A tryptophan sits in a loop of the target, a thermonuclease family protein from Fulvivirga, on a surface rich in lysine and arginine.

Target sequence: MIRRVSTVLFSLITVIASAQTYDQDFTGKVVNVIDGNTIEVENENDEVIKFILSEVDCPEPGQTLSEEAKAFTEDLILKKKVQVELKGKDWLGNRLAVITLKNGTVLHEELLKEGLAWADRKASSTSSNLEASAKAKKIGLWTENEPTPPWIYRRQQTMMQAKSR

The starting design was a 66-residue minibinder with two helices joined by a loop.

Starting sequence: NEEIIRRIREIIDALNDILDEIYDNFISSQDPGITDEEEASLRFHHQLELRIIEIIVELERIIDAL

Here is the predicted structure of the unmutated complex.
Amino acid sequence: MIRRVSTVLFSLITVIASAQTYDQDFTGKVVNVIDGNTIEVENENDEVIKFILSEVDCPEPGQTLSEEAKAFTEDLILKKKVQVELKGKDWLGNRLAVITLKNGTVLHEELLKEGLAWADRKASSTSSNLEASAKAKKIGLWTENEPTPPWIYRRQQTMMQAKSR
Amino acid sequence: NEEIIRRIREIIDALNDILDEIYDNFISSQDPGITDEEEASLRFHHQLELRIIEIIVELERIIDAL
Repeated sequence: MIRRVSTVLFSLITVIASAQTYDQDFTGKVVNVIDGNTIEVENENDEVIKFILSEVDCPEPGQTLSEEAKAFTEDLILKKKVQVELKGKDWLGNRLAVITLKNGTVLHEELLKEGLAWADRKASSTSSNLEASAKAKKIGLWTENEPTPPWIYRRQQTMMQAKSR
Repeated sequence: NEEIIRRIREIIDALNDILDEIYDNFISSQDPGITDEEEASLRFHHQLELRIIEIIVELERIIDAL
């Protein structure tokens, strides 16, 4: 009886662990960059998982510097192993993560330093300060006086769709 | 007409403040939304956002007609 219970428990634990691999922090290889803050990472089981960066919001397709932010992220992390720290989900169910290179480089911080992203409205003080520093130096996005943030841009696109109905 | 337009713009401003609050509390939340209940709550608030946007668009149409 005890031996049979242990066998079932072991099999169940193995299945649960396999099903939840991408919902825990892990190290994986970046196999694709969709945009400046959206990437795909291959885990140890050869599963490709999409993540959105926590802390930042990059220009949407069609906004100024969208392709530059994408190219920056590609240059920094594509085909490299990164540490993925899970930070939950957004309201569309997308997985949020902090991405760190082996040398300790934090992707969202580098985007902020280059003026290629906005700090999220609830970002850490570190991220908000990096945004403020890029603004003060008029780097990237901040060469414009008041660039439209991506969350306002998305709202404007939704309003245009509503008007066309 | 100027007073009516002013009052409608105040309503639009209030609705935009609600949209900002929804975004701050649900789109930008860093708390894990990993449970099915939390995911359903996030989807509900997205639908609420869409409904508020429709109201703003209708109010803007009313202003344009005045």

Every structure and binding effect described here is a computed prediction, not a measurement. Each round mutated the incumbent, the best binder so far, and was judged against it. The starting design could not be placed reliably on the target.

## Round 1: position 19

L19M, in the binder's first helix, was predicted to leave binding about the same. Methionine is a more flexible hydrophobic residue than leucine, but the binder still had no reliable placement, and leucine stayed.

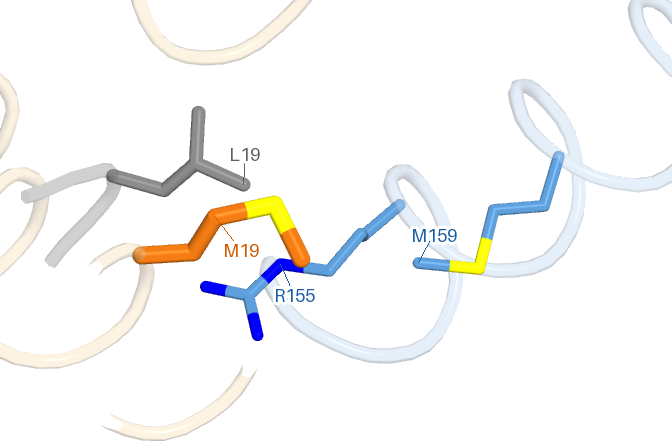
L19M near the target's Arg155 and Met159, with the old side chain gray, the new one orange and target residues blue, as in all the close-ups. Throughout, dashed lines are the polar contacts of just the one model drawn; the discussion ignores those that don't recur across predictions.

## Round 2: position 49

E49M, in the second helix, was predicted to impair binding and was dropped. It traded a negative charge for a nonpolar chain, but without a trustworthy pose no contact could explain the loss.

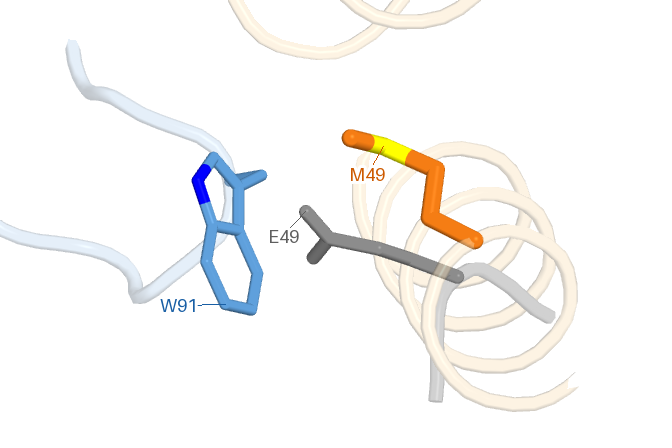
E49M beside the target's Trp91.

## Round 3: position 30

With Q30L, the design was expected to bind much as before. Replacing a polar amide in the loop with a hydrophobic group left the docking unresolved, so glutamine remained.

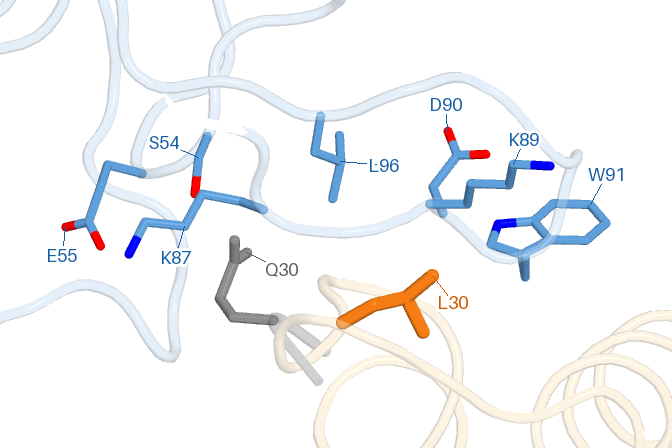
Q30L with target residues including Lys87, Lys89, Asp90 and Trp91.

## Round 4: positions 19, 46 and 61

L19I, H46A and R61Y together gave what was expected to be a weaker binder. They added a β-branched residue to the first helix and removed an imidazole and a positive charge from the second. The pose remained uncertain, no single mutation could be blamed, and all were discarded.

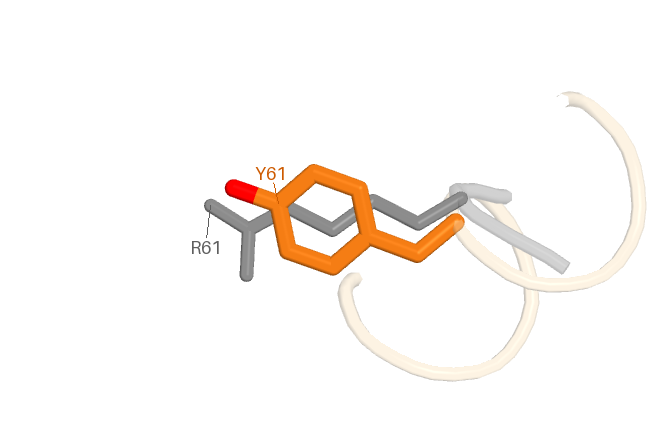
R61Y, with the old binder laid onto the new pose and no target residue close enough to draw.

## Round 5: position 61

R61M made no appreciable difference to predicted binding. Methionine kept a long side chain late in the second helix while removing its charge. No dependable interface appeared, and the incumbent stood.

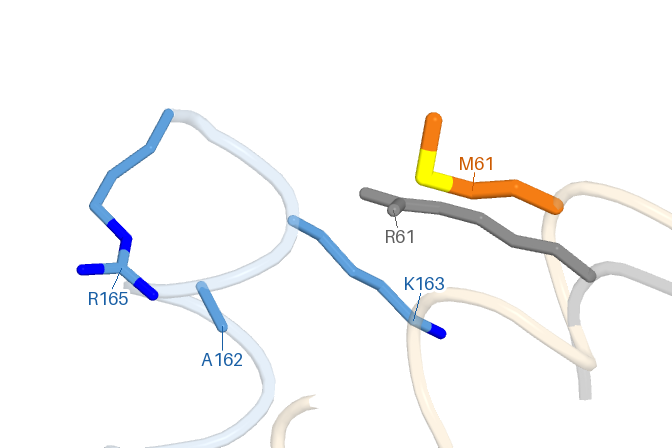
R61M near the target's Ala162, Lys163 and Arg165.

## Round 6: position 24

Predicted binding was essentially unchanged by D24E. This variant did settle into a pose, with the longer acid on the first helix lying against the target's Arg121 and forming a salt bridge to it. The charges were complementary, but that brought no clear advantage, and aspartate was retained.

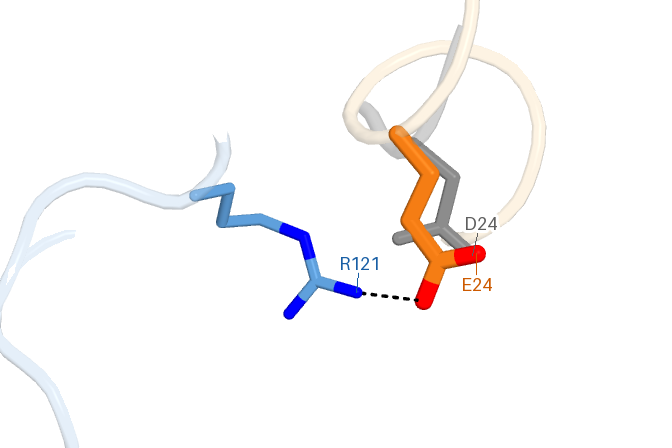
D24E and the target's Arg121, with the old binder laid onto the new pose.

## Round 7: positions 25, 30 and 42

The combination of N25G, Q30I and L42Q was predicted to impair binding and was set aside. Glycine can loosen a helix, and glutamine took hydrophobic surface from the second one. Either might have mattered, as might the loop isoleucine, but there were no reliable contacts to consult.

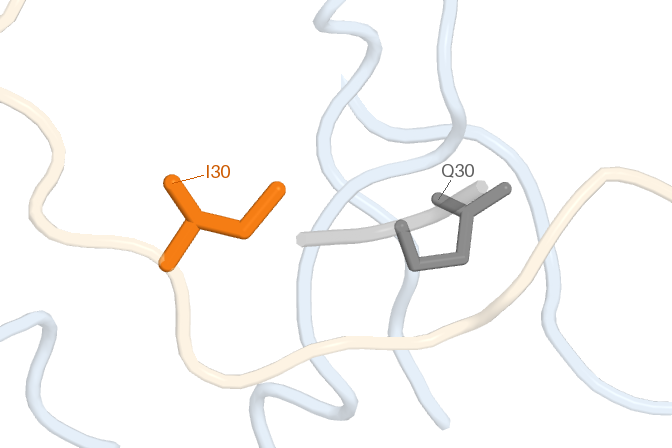
Q30I, with the old binder laid onto the new pose and no target residue within drawing range.

## Round 8: position 46

H46Y was expected to make the binder neither stronger nor weaker. The larger aromatic ring on the second helix did not establish a binding mode, and histidine stayed.

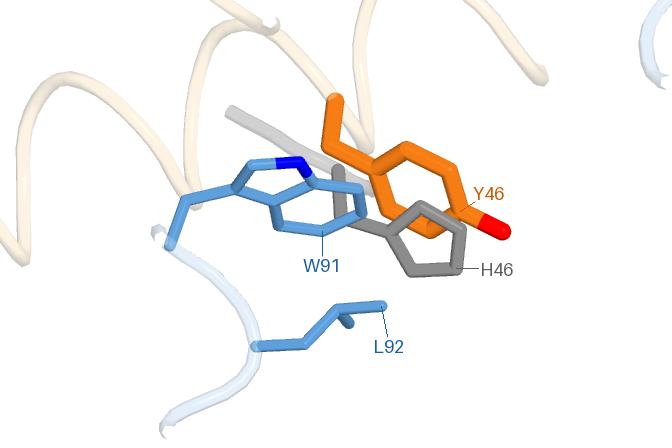
H46Y beside the target's Trp91 and Leu92.

## Round 9: positions 25, 49 and 56

A variant carrying N25S, E49P and I56L was expected to be a weaker binder and was not kept. Proline within the second helix was a plausible culprit, since it cannot donate a backbone hydrogen bond. It was not tested alone, however, and the docking stayed ambiguous.

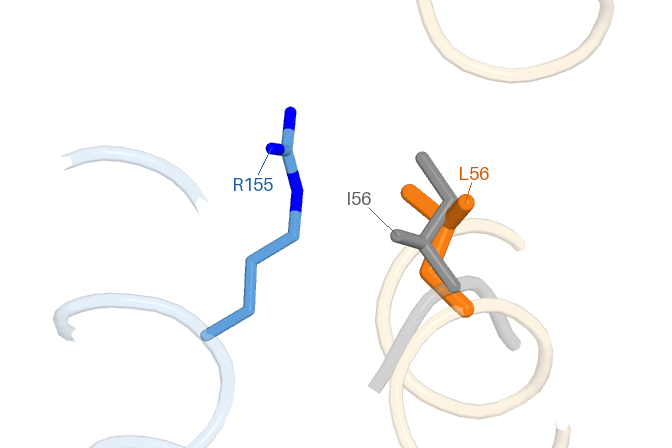
I56L and the target's Arg155, with the old binder laid onto the new pose.

## Round 10: position 19

L19E was predicted to impair binding, so leucine remained. Since methionine had been tolerated here, this helical position may prefer a nonpolar side chain, though no credible pose was available to confirm it.

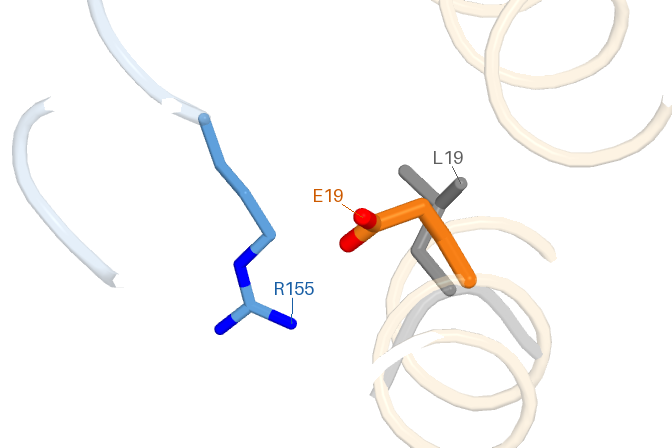
L19E and the target's Arg155, with the old binder laid onto the new pose.

## Round 11: position 30

Q30D was predicted to improve binding greatly, and the variant became the incumbent. The binder now took a defined position, with the new loop aspartate forming a salt bridge to the target's Lys122. Neither glutamine nor leucine had achieved this, which suggests that the negative charge helped orient the loop on a basic surface.

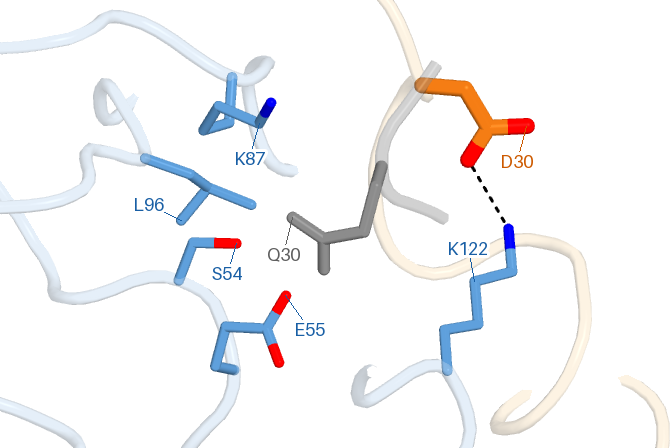
Q30D with target residues including Lys87, Leu96 and Lys122.

## Round 12: positions 16, 34 and 43

N16L, I34V and R43K produced what was expected to be a far weaker binder, and were rejected. In the incumbent, the loop's Ile34 rested against the target's Lys89. On the binder's helices, Asn16 grazed the target's Arg155 and Met159, and Arg43 brushed its Trp91. The variant lost its defined pose. Shortening Ile34 may have contributed, but the mutations were not separated.

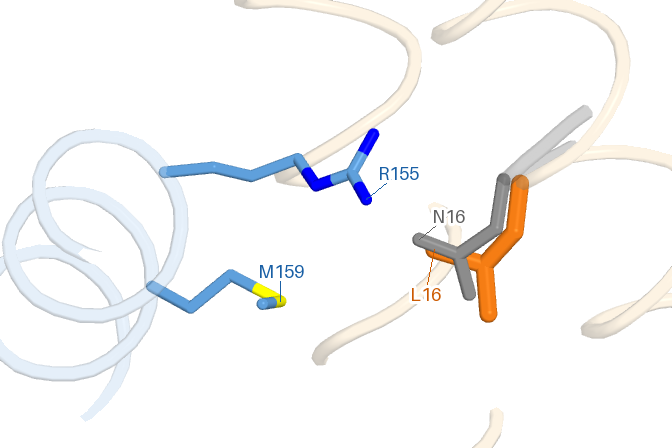
N16L near the target's Arg155 and Met159.

## Round 13: positions 19, 29 and 50

L19V, S29D and L50V were predicted to impair binding severely. The binder's Leu19 had leaned on the target's Arg155, and its Leu50 had just reached Thr158. Its Ser29 had hydrogen-bonded to the backbone of the target's Lys89 through both main chain and side chain.

The variant could no longer be placed with confidence and was discarded. Valine is shorter than leucine and less suited to helices, while aspartate lacks serine's hydroxyl donor, so any of these changes could have been responsible.

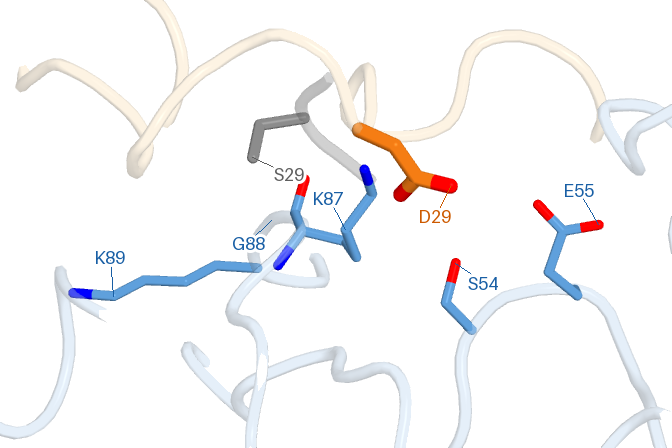
S29D near the target's Lys87, Gly88 and Lys89, with the variant laid onto the earlier design's pose.

## Round 14: position 27

The I27H variant was expected to be a much stronger binder and took over as incumbent. Isoleucine, at the start of the loop, had only skimmed the target's Asp90 and Trp91. Histidine nestled against Trp91 and Lys122, hydrogen-bonded to Asp120, and made a backbone-to-backbone hydrogen bond with Trp91. A flat ring with polar nitrogens seems to suit this partly aromatic, partly charged patch.

Nearby, the binder's Tyr23 gained contact with the target's Trp91 and a hydrogen bond to Arg154, and the backbone of the binder's Asn25 bonded to Lys122. The binder's Asp24 and Val57 lost their packing against the target's Arg121 and Met159, respectively.

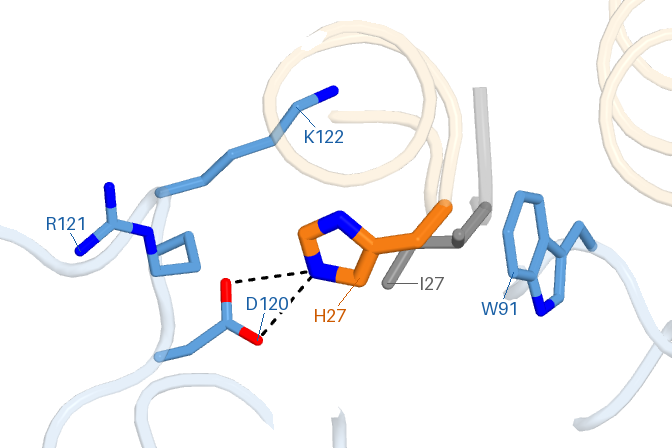
I27H among the target's Trp91, Asp120, Arg121 and Lys122.

## Round 15: position 26

F26H was predicted to impair binding and was not adopted. Phenylalanine, at the end of the first helix, had lightly touched the target's Trp91 and Lys122, whereas histidine made no lasting contact. The binder's Tyr23, Asn25 and Glu39 also lost interactions with the target's Trp91, Lys122 and Lys89, respectively. The hydrophobic ring may have been holding its neighbours in position.

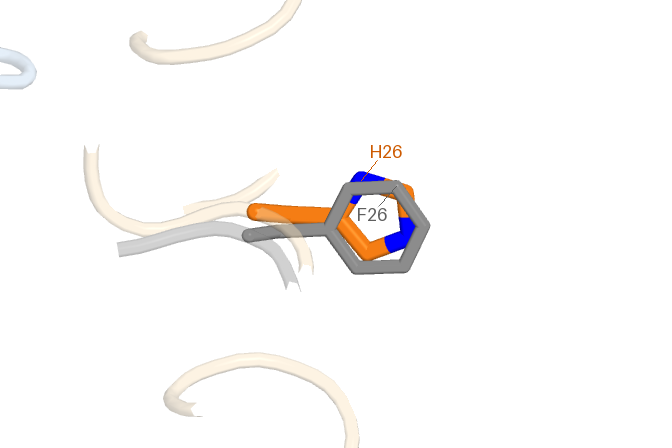
F26H, with no target residue near enough to be drawn.

## Round 16: position 34

With I34L, the design was expected to be a weaker binder, and isoleucine stayed. Both isomers lay against the target's Lys89, but with leucine the binder's Tyr23 and His27 lost their packing against the target's Trp91, and His27 lost its backbone hydrogen bond there. Isoleucine's branching probably helped maintain the loop's shape.

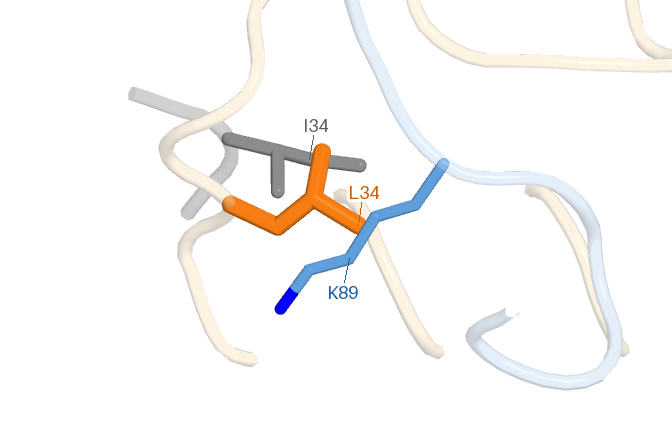
I34L against the target's Lys89.

## Round 17: position 53

I53L had little effect on predicted binding and was not carried forward. Leucine, on the second helix, kept isoleucine's contacts with the target's Thr158 and Met159 and also reached Arg155. The binder's Val57 shifted from the target's Ala162 to Met159, while its Arg61 lost a hydrogen bond to the Ala162 backbone. Gains and losses appeared to cancel.

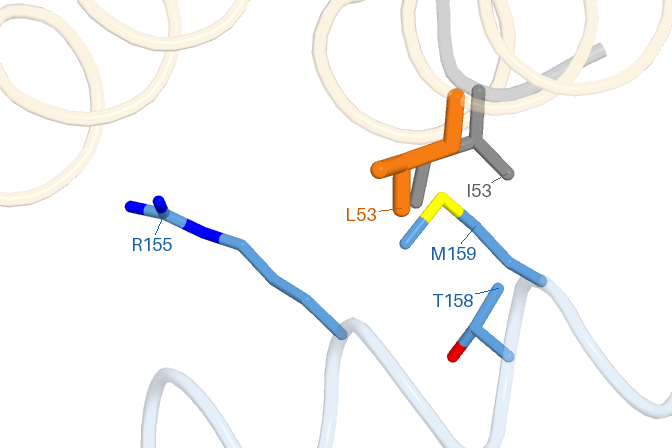
I53L with the target's Arg155, Thr158 and Met159.

## Round 18: positions 29, 33 and 49

S29N, G33N and E49Y together were predicted to improve binding, and all were kept. In the loop, Asn29 preserved the main-chain bond to the target's Lys89 but gave up serine's side-chain bond. Asn33 brushed the target's Asp23, where glycine had made no steady contact. On the second helix, glutamate had already met the target's Trp91. Tyrosine kept that contact while also lying against Arg155 and hydrogen-bonding to it.

The binder's Asp31 gained a backbone pairing with the target's Lys87, and its Leu42 gained contact with Lys89. Tyrosine's ring and hydroxyl offer an attractive explanation, given that methionine had fared poorly at position 49, but no variant isolated its contribution.

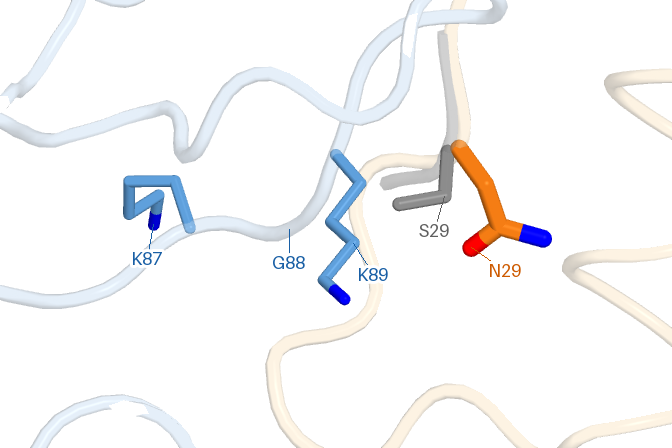
S29N beside the target's Lys87, Gly88 and Lys89.

## The final design and the target's preferences

The best design overall carried I27H, S29N, Q30D, G33N and E49Y. It had a confidently modelled interface and was expected to be a far stronger binder than the starting design.

Final sequence: NEEIIRRIREIIDALNDILDEIYDNFHSNDDPNITDEEEASLRFHHQLYLRIIEIIVELERIIDAL

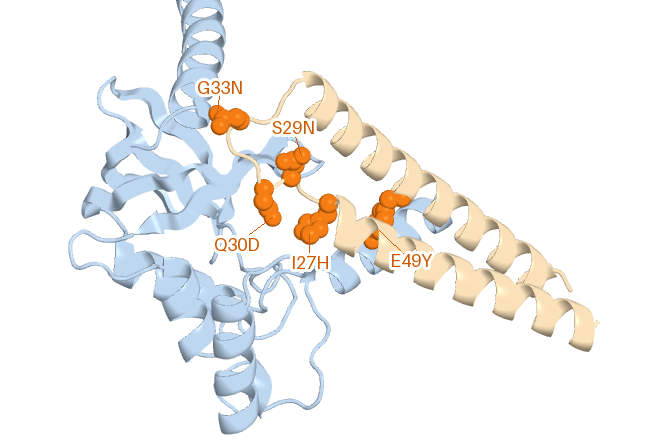
The final complex, with the target pale blue, the binder pale orange and the side chains that differ from the start shown as orange spheres.

The predictions favored surrounding the target's Trp91 with rings and hydrophobic side chains, supplied by the binder's Ile22, Tyr23, His27, Leu42, His46 and Tyr49. Rings that could also hydrogen-bond, at positions 23, 27 and 49, reached the target's Arg154, Asp120 and Arg155, respectively. The loop backbone at binder positions 29 and 31 paired with the target's strand at Lys89 and Lys87.

Acids suited the basic surroundings. The binder's Asp20, Asp24, Glu39, Glu54 and Glu60 formed salt bridges with the target's Arg155, Arg121, Lys89, Arg165 and Lys163, respectively. Aspartate was also favored at position 30, although its bridge to Lys122 was not among the final contacts. The binder's nonpolar Leu19, Ile53, Ile56 and Val57 covered the target's helix from Arg155 to Lys163.

The predictions argued against glutamate at binder position 19 and methionine at 49, both tested before a pose was established. They also disfavored histidine in place of Phe26 and leucine in place of Ile34, two residues that appeared to support the binder's grip on the target's Trp91.